How does a protein grip a patch of mostly oily side chains with charges around its rim? Burying hydrocarbon helps, but the shapes must fit, and polar groups that give up water need new partners. Our target is an Asp23/Gls24 family envelope stress response protein from Intrasporangiaceae, and our binder is a nanobody. Every structure and binding effect here is a computer prediction, with nothing measured.

The target: MFPSAGSDSADTLVVREWVLVGQLREVVVGIAGVTPTQIVVGLDANQCVSARVHITATYGAVLADAAGTVRDAVGATLVDLLGSDALPEDGVPVDVVIDDITP

The starting nanobody: EVQLVESGGGTVQPGGSLRLSCEVSGTISFVFMTGWDRQAPGKQRELVATIFKGGRPIYADSVKGRFAISRDKDKNTVYLEMNNLKPEDTAVYYCDVEGLDPATGQPVNSWGQGTQVTVSS

This is the structural model for those sequences.
């Protein structure tokens, strides 16, 4: 199943998560104090690759530091996997959304 | 529109080798990765190997060290070299691509029709 990909098959397929999204999820899982819930890759208004990463953060974490760590890690991973010559010179835009805070 | 044509499948003995080819054509302009899945009868489709646009490969644990994925830059062709083949590698192998349609911004994930690989005594 492609999460948030907008593609549906009502017929026969359990559509798996994109390999790219799985790589990003693995990176975010490795960051202490956060849990990834949804990762979406798409095009921004400038027709450049961008990502939105939804997380749940642990209560008491410094949320700005956690979001910054996720943003930097995801951005670096995208540059590594896709190549810097195909991406914006300022890096891939990554937006981090904190959906929930848990104890 | 993306078109994927797989070739190179066949029947080999255990320990044998095959090279699969996938020719990618069409109008997908931002491809994140091209790779190979496989599906054996009665089993779920599984990732075998992929190569990202930046050149980094990823392999399933069951094939690591035996299979190698590569890309031909002068052709839009991705290869899967399969060595030391085992009966459990018997499956239909599908080439697939992940990317974004620049006109719509929507995800594109396409698969070919598949090529049969059979490993049997």
């Amino acid at each position: 199943m492609f999460p948030s990909a907008g593609s549906d098959s009502a017929d026969t397929l359990v559509v798996r998560e994109w390999v790219l999204v799985g790589q990003l999820r693995e990176v975010v899982v490795g960051i202490a104090g956060v849990t990834p819930t949804q990762i979406v890759v798409g095009l921004d208004a400038n027709q450049c690759v961008s990502a939105r990463v939804h997380i749940t953060a642990t209560y008491g974490a410094v949320l700005a530091d956690a979001a910054g760590t996720v943003r930097d890690a995801v951005g670096a991973t995208l540059v590594d996997l896709l190549g810097s010559d195909a991406l914006p010179e300022d890096g891939v835009p990554v937006d981090v959304v904190i959906d929930d805070i848990t104890p | 529109e993306v078109q994927l044509v797989e070739s190179g499948g066949g029947t080999v003995q255990p320990g044998g080798s095959l090279r699969l080819s996938c020719e990618v054509s069409g109008t997908i302009s931002f491809v994140f990765m091209t790779g190979w899945d496989r599906q054996a009868p009665g089993k779920q489709r599984e990732l075998v190997a992929t190569i990202f646009k930046g050149g980094r490969p990823i392999y399933a644990d069951s094939v690591k060290g035996r299979f190698a994925i590569s890309r031909d830059k002068d052709k839009n062709t991705v290869y899967l070299e399969m060595n030391n083949l085992k009966p459990e590698d018997t499956a239909v192998y599908y080439c697939d691509v992940e990317g974004l349609d620049p006109a719509t911004g929507q995800p594109v994930n396409s698969w070919g029709q598949g090529t049969q690989v059979t490993v049997s005594s």

Numbering runs sequentially along each chain, with no antibody scheme. Of the three binding loops, CDR1 lies against target V19, L20, V49 and L82; CDR2 meets the helix bearing D80 and L81; and CDR3 covers W18 and reaches the strand at L43. Framework D37 and CDR3 D96 pair with target R16. Each design is built on, and compared with, the best so far: the working design.

## Design 1

With G54E+G99I+D101W, predicted binding deteriorates. In CDR2, E54 keeps glycine's backbone hydrogen bond to target L81 and adds packing on L81, L82 and G83. The CDR3 newcomers find little to touch. The pose shifts, and binder F30 and F32 lose hydrophobic contacts, which may outweigh the gain.

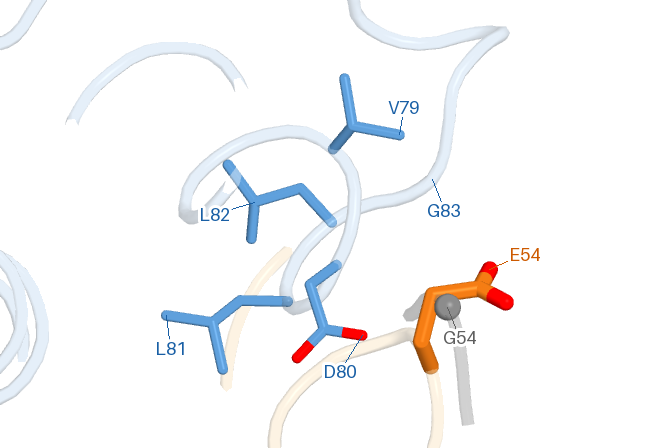
G54E beside target L81, L82 and G83, with the old side chain gray, the new one orange and target residues blue. In every panel, a dashed line is a polar contact in that particular model; some don't hold up in repeat predictions, and the text doesn't count them.

## Design 2

T50V+G54I renders the model less sticky toward the target. In CDR2, V50 settles against target V19, and I54 adds packing on L82 and G83. But binder R56 loses its salt bridge to D80 and its contact with L81, so bulk at 54 may disturb its neighbors.

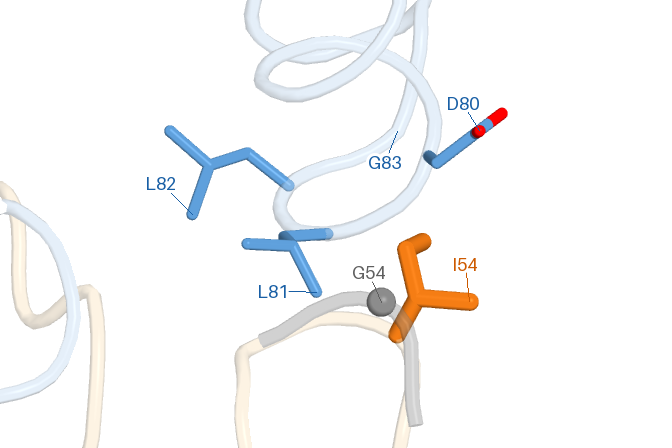
G54I near target D80, L81, L82 and G83.

## Design 3

K53R+P107L is predicted to bind tighter, and becomes the working design. In CDR2, R53 keeps lysine's contacts, while its forked guanidinium adds a salt bridge to target D85 and a hydrogen bond to the L82 backbone. In CDR3, L107 packs on W18, as proline did. The pose shifts, and binder G105 gains a backbone hydrogen bond to L43. Either edit could be responsible.

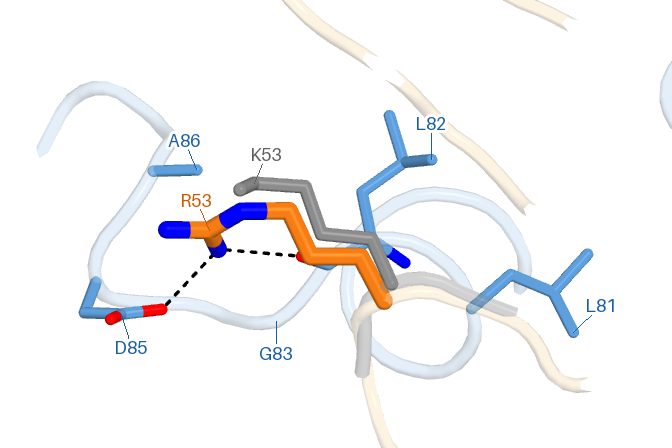
K53R with target L81, L82, D85 and A86.

## Design 4

Introduced into the working design, I58L+D101S produces no net change in computed binding. Leucine at CDR2 position 58 rests on target Q23 like its isomer, and residue 101 still only grazes L43. We keep neither edit.

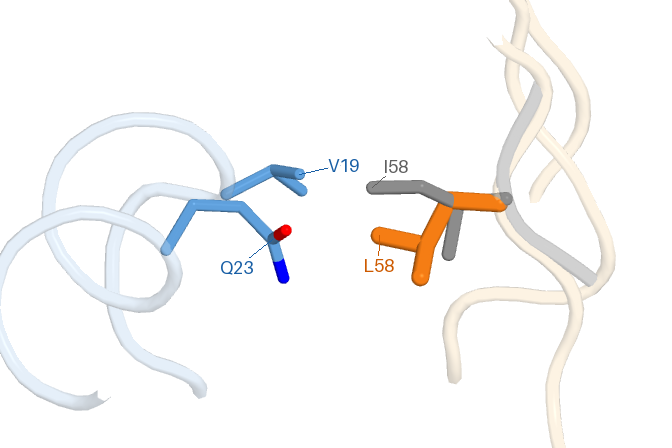
I58L beside target V19 and Q23.

## Design 5

I'd call M33L+P102R+N109G a predicted winner, and we carry it forward. In CDR1, L33 takes over methionine's packing on target V19. In CDR3, R102 only brushes L43 and Q47, like proline, and G109 gives up most contact with W18. Binder F30 trades L43 for A86. These contacts don't readily explain the gain.

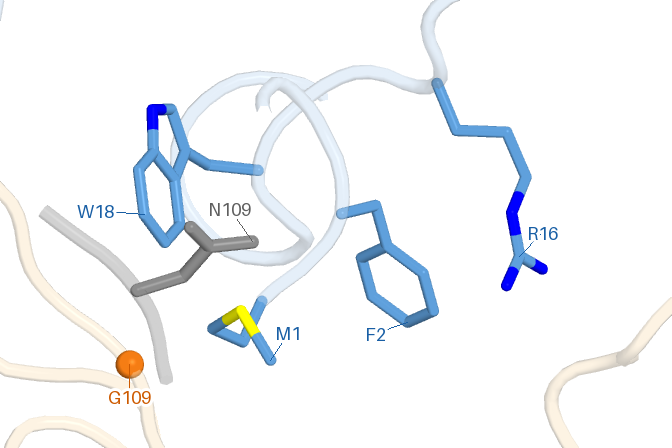
N109G near target F2, R16 and W18.

## Design 6

With Q106E+V108S, predicted binding persists unchanged, so the working design stays. Both sit in CDR3: residue 106 has no lasting target contact before or after, and 108 merely skims W18. Their chemistry seems to matter little.

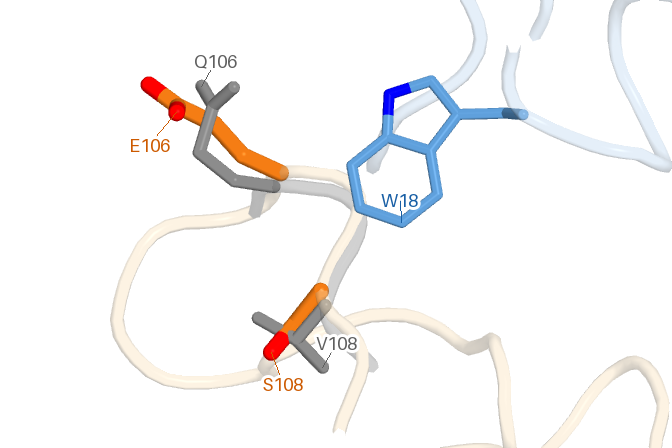
V108S and Q106E near target W18.

## Design 7

E98V+V108I makes the model far less sticky. In CDR3, E98 packed on target W18 and V19 and hydrogen-bonded to the V19 backbone. Valine's side chain cannot make that bond, and lies against R16 and E17 instead, while I108 grazes E17. The pose shifts, and binder L107 leaves W18. The glutamate may hold the interface in register.

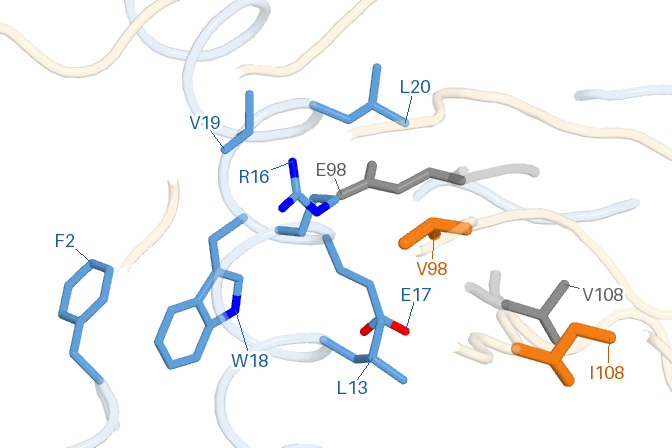
E98V and V108I near target R16, E17, W18 and V19.

## Design 8

F52W+R53Y+G54P is predicted to bind far more loosely than the working design. W52 adds target V19 to phenylalanine's contacts. Y53 still packs on L82 and A86, but loses the D85 salt bridge and both hydrogen bonds. P54, lacking an amide hydrogen, loses its bond to L81. Packing seems a poor substitute for CDR2's polar network.

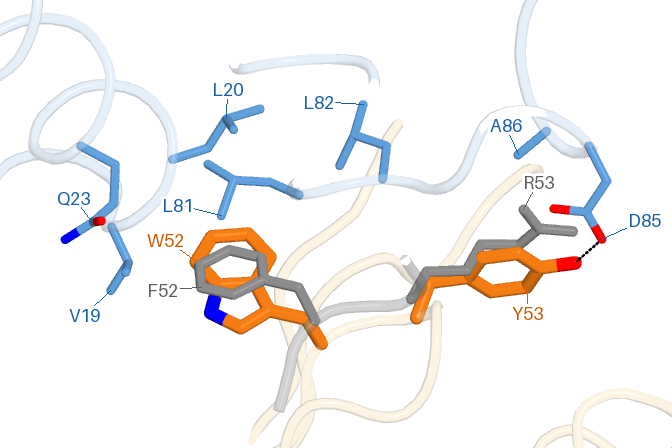
F52W and R53Y with target V19, L20, L81, L82 and D85.

## Design 9

F30L+E98L+V108T produces a large loss in computed binding. In CDR1, L30 keeps target A86 but loses V49, and T108 makes no steady contact. L98 abandons W18 and V19 for R16, and again the pose shifts, suggesting that hydrocarbon cannot do this glutamate's job.

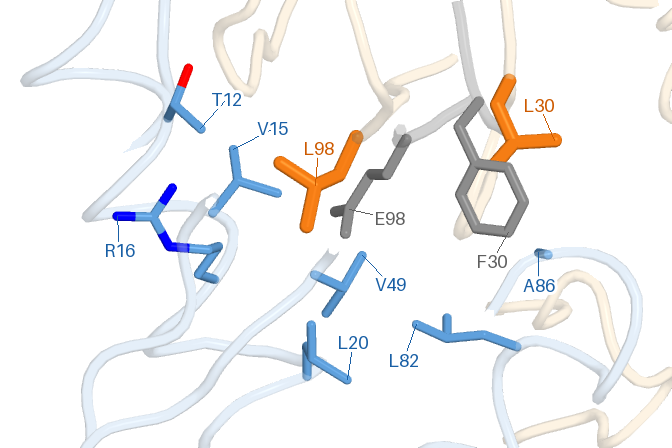
E98L and F30L near target R16, V49 and A86.

## Design 10

I'd call F32W+G54H+L100F+D101S a heavy loser in the prediction. In CDR3, F100 adds target V41 and V49 to leucine's contacts, and S101 stays peripheral. In CDR1, W32 loses L20 and V41 while gaining A86, and H54 forfeits the L81 hydrogen bond. The larger rings may crowd the site together.

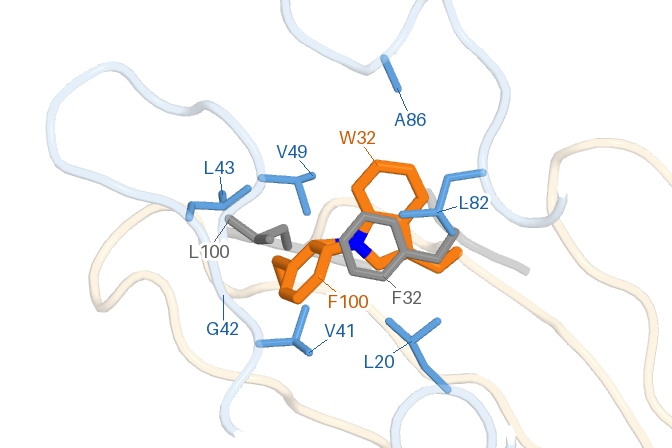
L100F and F32W among target L20, V41, L43, V49 and L82.

## Design 11

With R53Y+E98I+S110W, predicted binding deteriorates sharply. Y53 again sheds arginine's polar links, I98 moves from target W18 and V19 to R16, and W110 in CDR3 finds no steady partner. The pose shifts, taking binder L33 off V19 and L107 off W18. Losses at both 53 and 98 plausibly contribute.

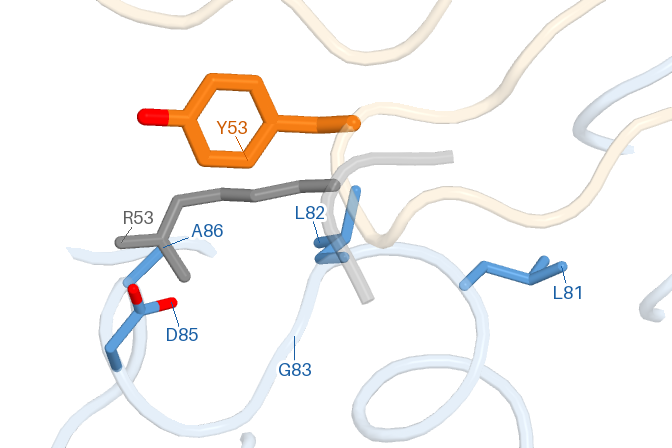
R53Y near target L81, L82, D85 and A86.

## Design 12

F30Y+R53A+D101E+G109S leaves the model less sticky. Y30 swaps target V49 and A86 for L43 and a hydrogen bond to the Q47 backbone. S109 gains packing on W18, and E101 drifts out of contact. A53 keeps only its packing on L82, and arginine's missing bonds may account for the loss.

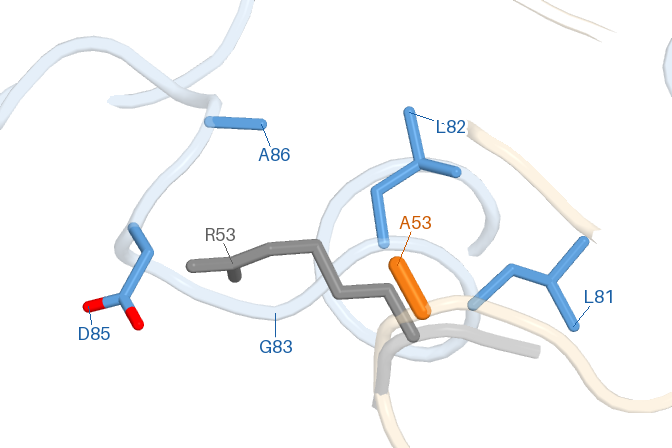
R53A near target L81, L82, D85 and A86.

## Design 13

F32L+R53K+R56K+V108S is predicted to be on par with the working design, which stays. K56 preserves the salt bridge to target D80, and S108 still skims W18. L32 keeps only L82, and K53 packs on L82 and A86 without arginine's polar bonds. Binder T50 gains V19, but that hardly explains the tie. Apparently the D85 bridge can be spared here.

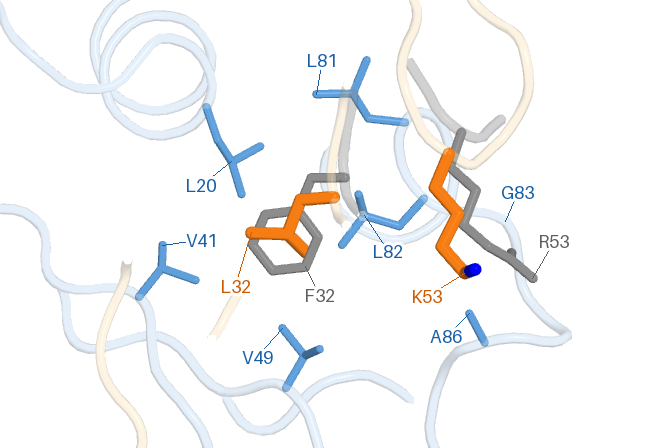
R53K and F32L with target L20, V41, V49, L82 and A86.

## Design 14

F32V+I58L+V108S+G109Y produces a gain in computed binding, and becomes the working design. Y109 lays a ring against target F2 and W18, where glycine offered almost nothing. The smaller V32 keeps L20 and L82 but releases V41 and V49, while L58 and S108 touch only lightly. Binder F30 gains L82, and R102 a backbone hydrogen bond to Q47. The aromatic packing is an appealing explanation, though no design isolates it.

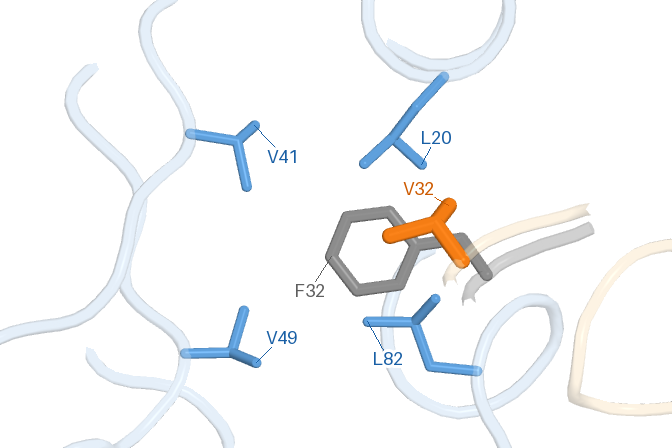
F32V among target L20, V41, V49 and L82.

## Design 15

I'd call G54N+R102G a predicted loser. N54 keeps the bond to target L81 and adds one to the D80 backbone, but binder F52, R53 and R56 each lose a packing contact. G102 keeps the Q47 bond while losing L43. Once more, a side chain at 54 may cost more than it brings.

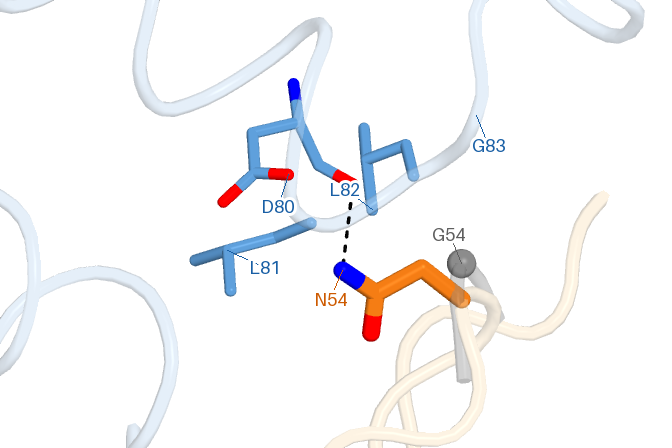
G54N beside target D80, L81, L82 and G83.

## Design 16

With R53W+G54F+L100I, predicted binding falls steeply. W53 scarcely reaches target L81, and F54 packs on L82 and G83 without the backbone bond, leaving neither with a polar link. I100, branched closer to the backbone than leucine, keeps G42 and L43 but loses V41 and V49. Both loops seem to fit less well.

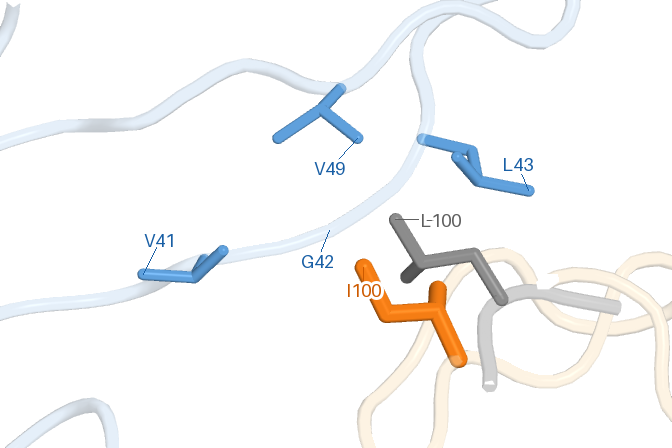
L100I against target V41, G42, L43 and V49.

## Design 17

F52Y+R53K+L107P renders the model less sticky. Y52 loses target Q23, and K53 lacks arginine's polar bonds. P107 still packs on W18, but binder Y109 no longer does. Since lysine at 53 was tolerated in design 13, the other edits may share the blame.

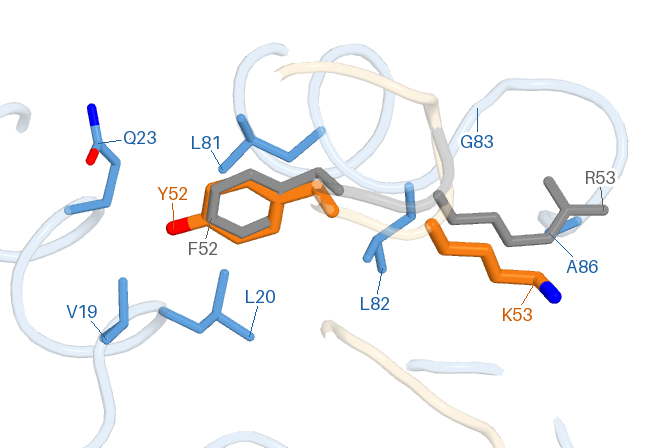
R53K and F52Y with target L20, Q23, L81 and L82.

## What the target wants

The best overall is design 14, carrying F32V+M33L+K53R+I58L+P102R+P107L+V108S+N109Y. It is predicted to bind far better than the start, with a confidently modelled interface.

Its sequence: EVQLVESGGGTVQPGGSLRLSCEVSGTISFVVLTGWDRQAPGKQRELVATIFRGGRPLYADSVKGRFAISRDKDKNTVYLEMNNLKPEDTAVYYCDVEGLDRATGQLSYSWGQGTQVTVSS

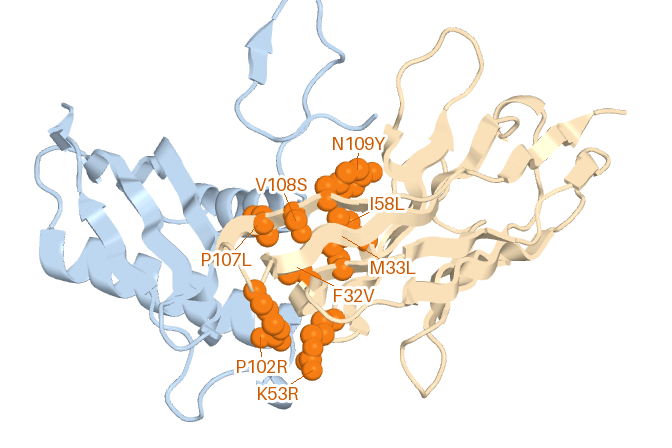
The final complex, target pale blue and binder pale orange, with side chains that differ from the start as orange spheres.

Edits always came in groups, so advice on any single position is an inference. The predictions favor hydrophobic cover from binder F30, V32, L33 and F52 over the target's helices, L100 on the strand from V41 to L43, and L107 and Y109 on W18, with Y109 also reaching F2.

They favor polar anchors around that cover: glutamate at 98 for the backbone of target V19 and L20, a long basic residue at 53, preferably arginine, near D85, and another at 56 for D80. The acids at 37 and 96, paired with R16, were never varied. Glycine is favored at 54, where every replacement came in a design with weaker predicted binding.

Binder positions 101, 106 and 108 appear forgiving. The predictions argue against hydrocarbon at 98, aromatic rings or alanine at 53, and extra bulk that gains a contact by displacing its neighbors.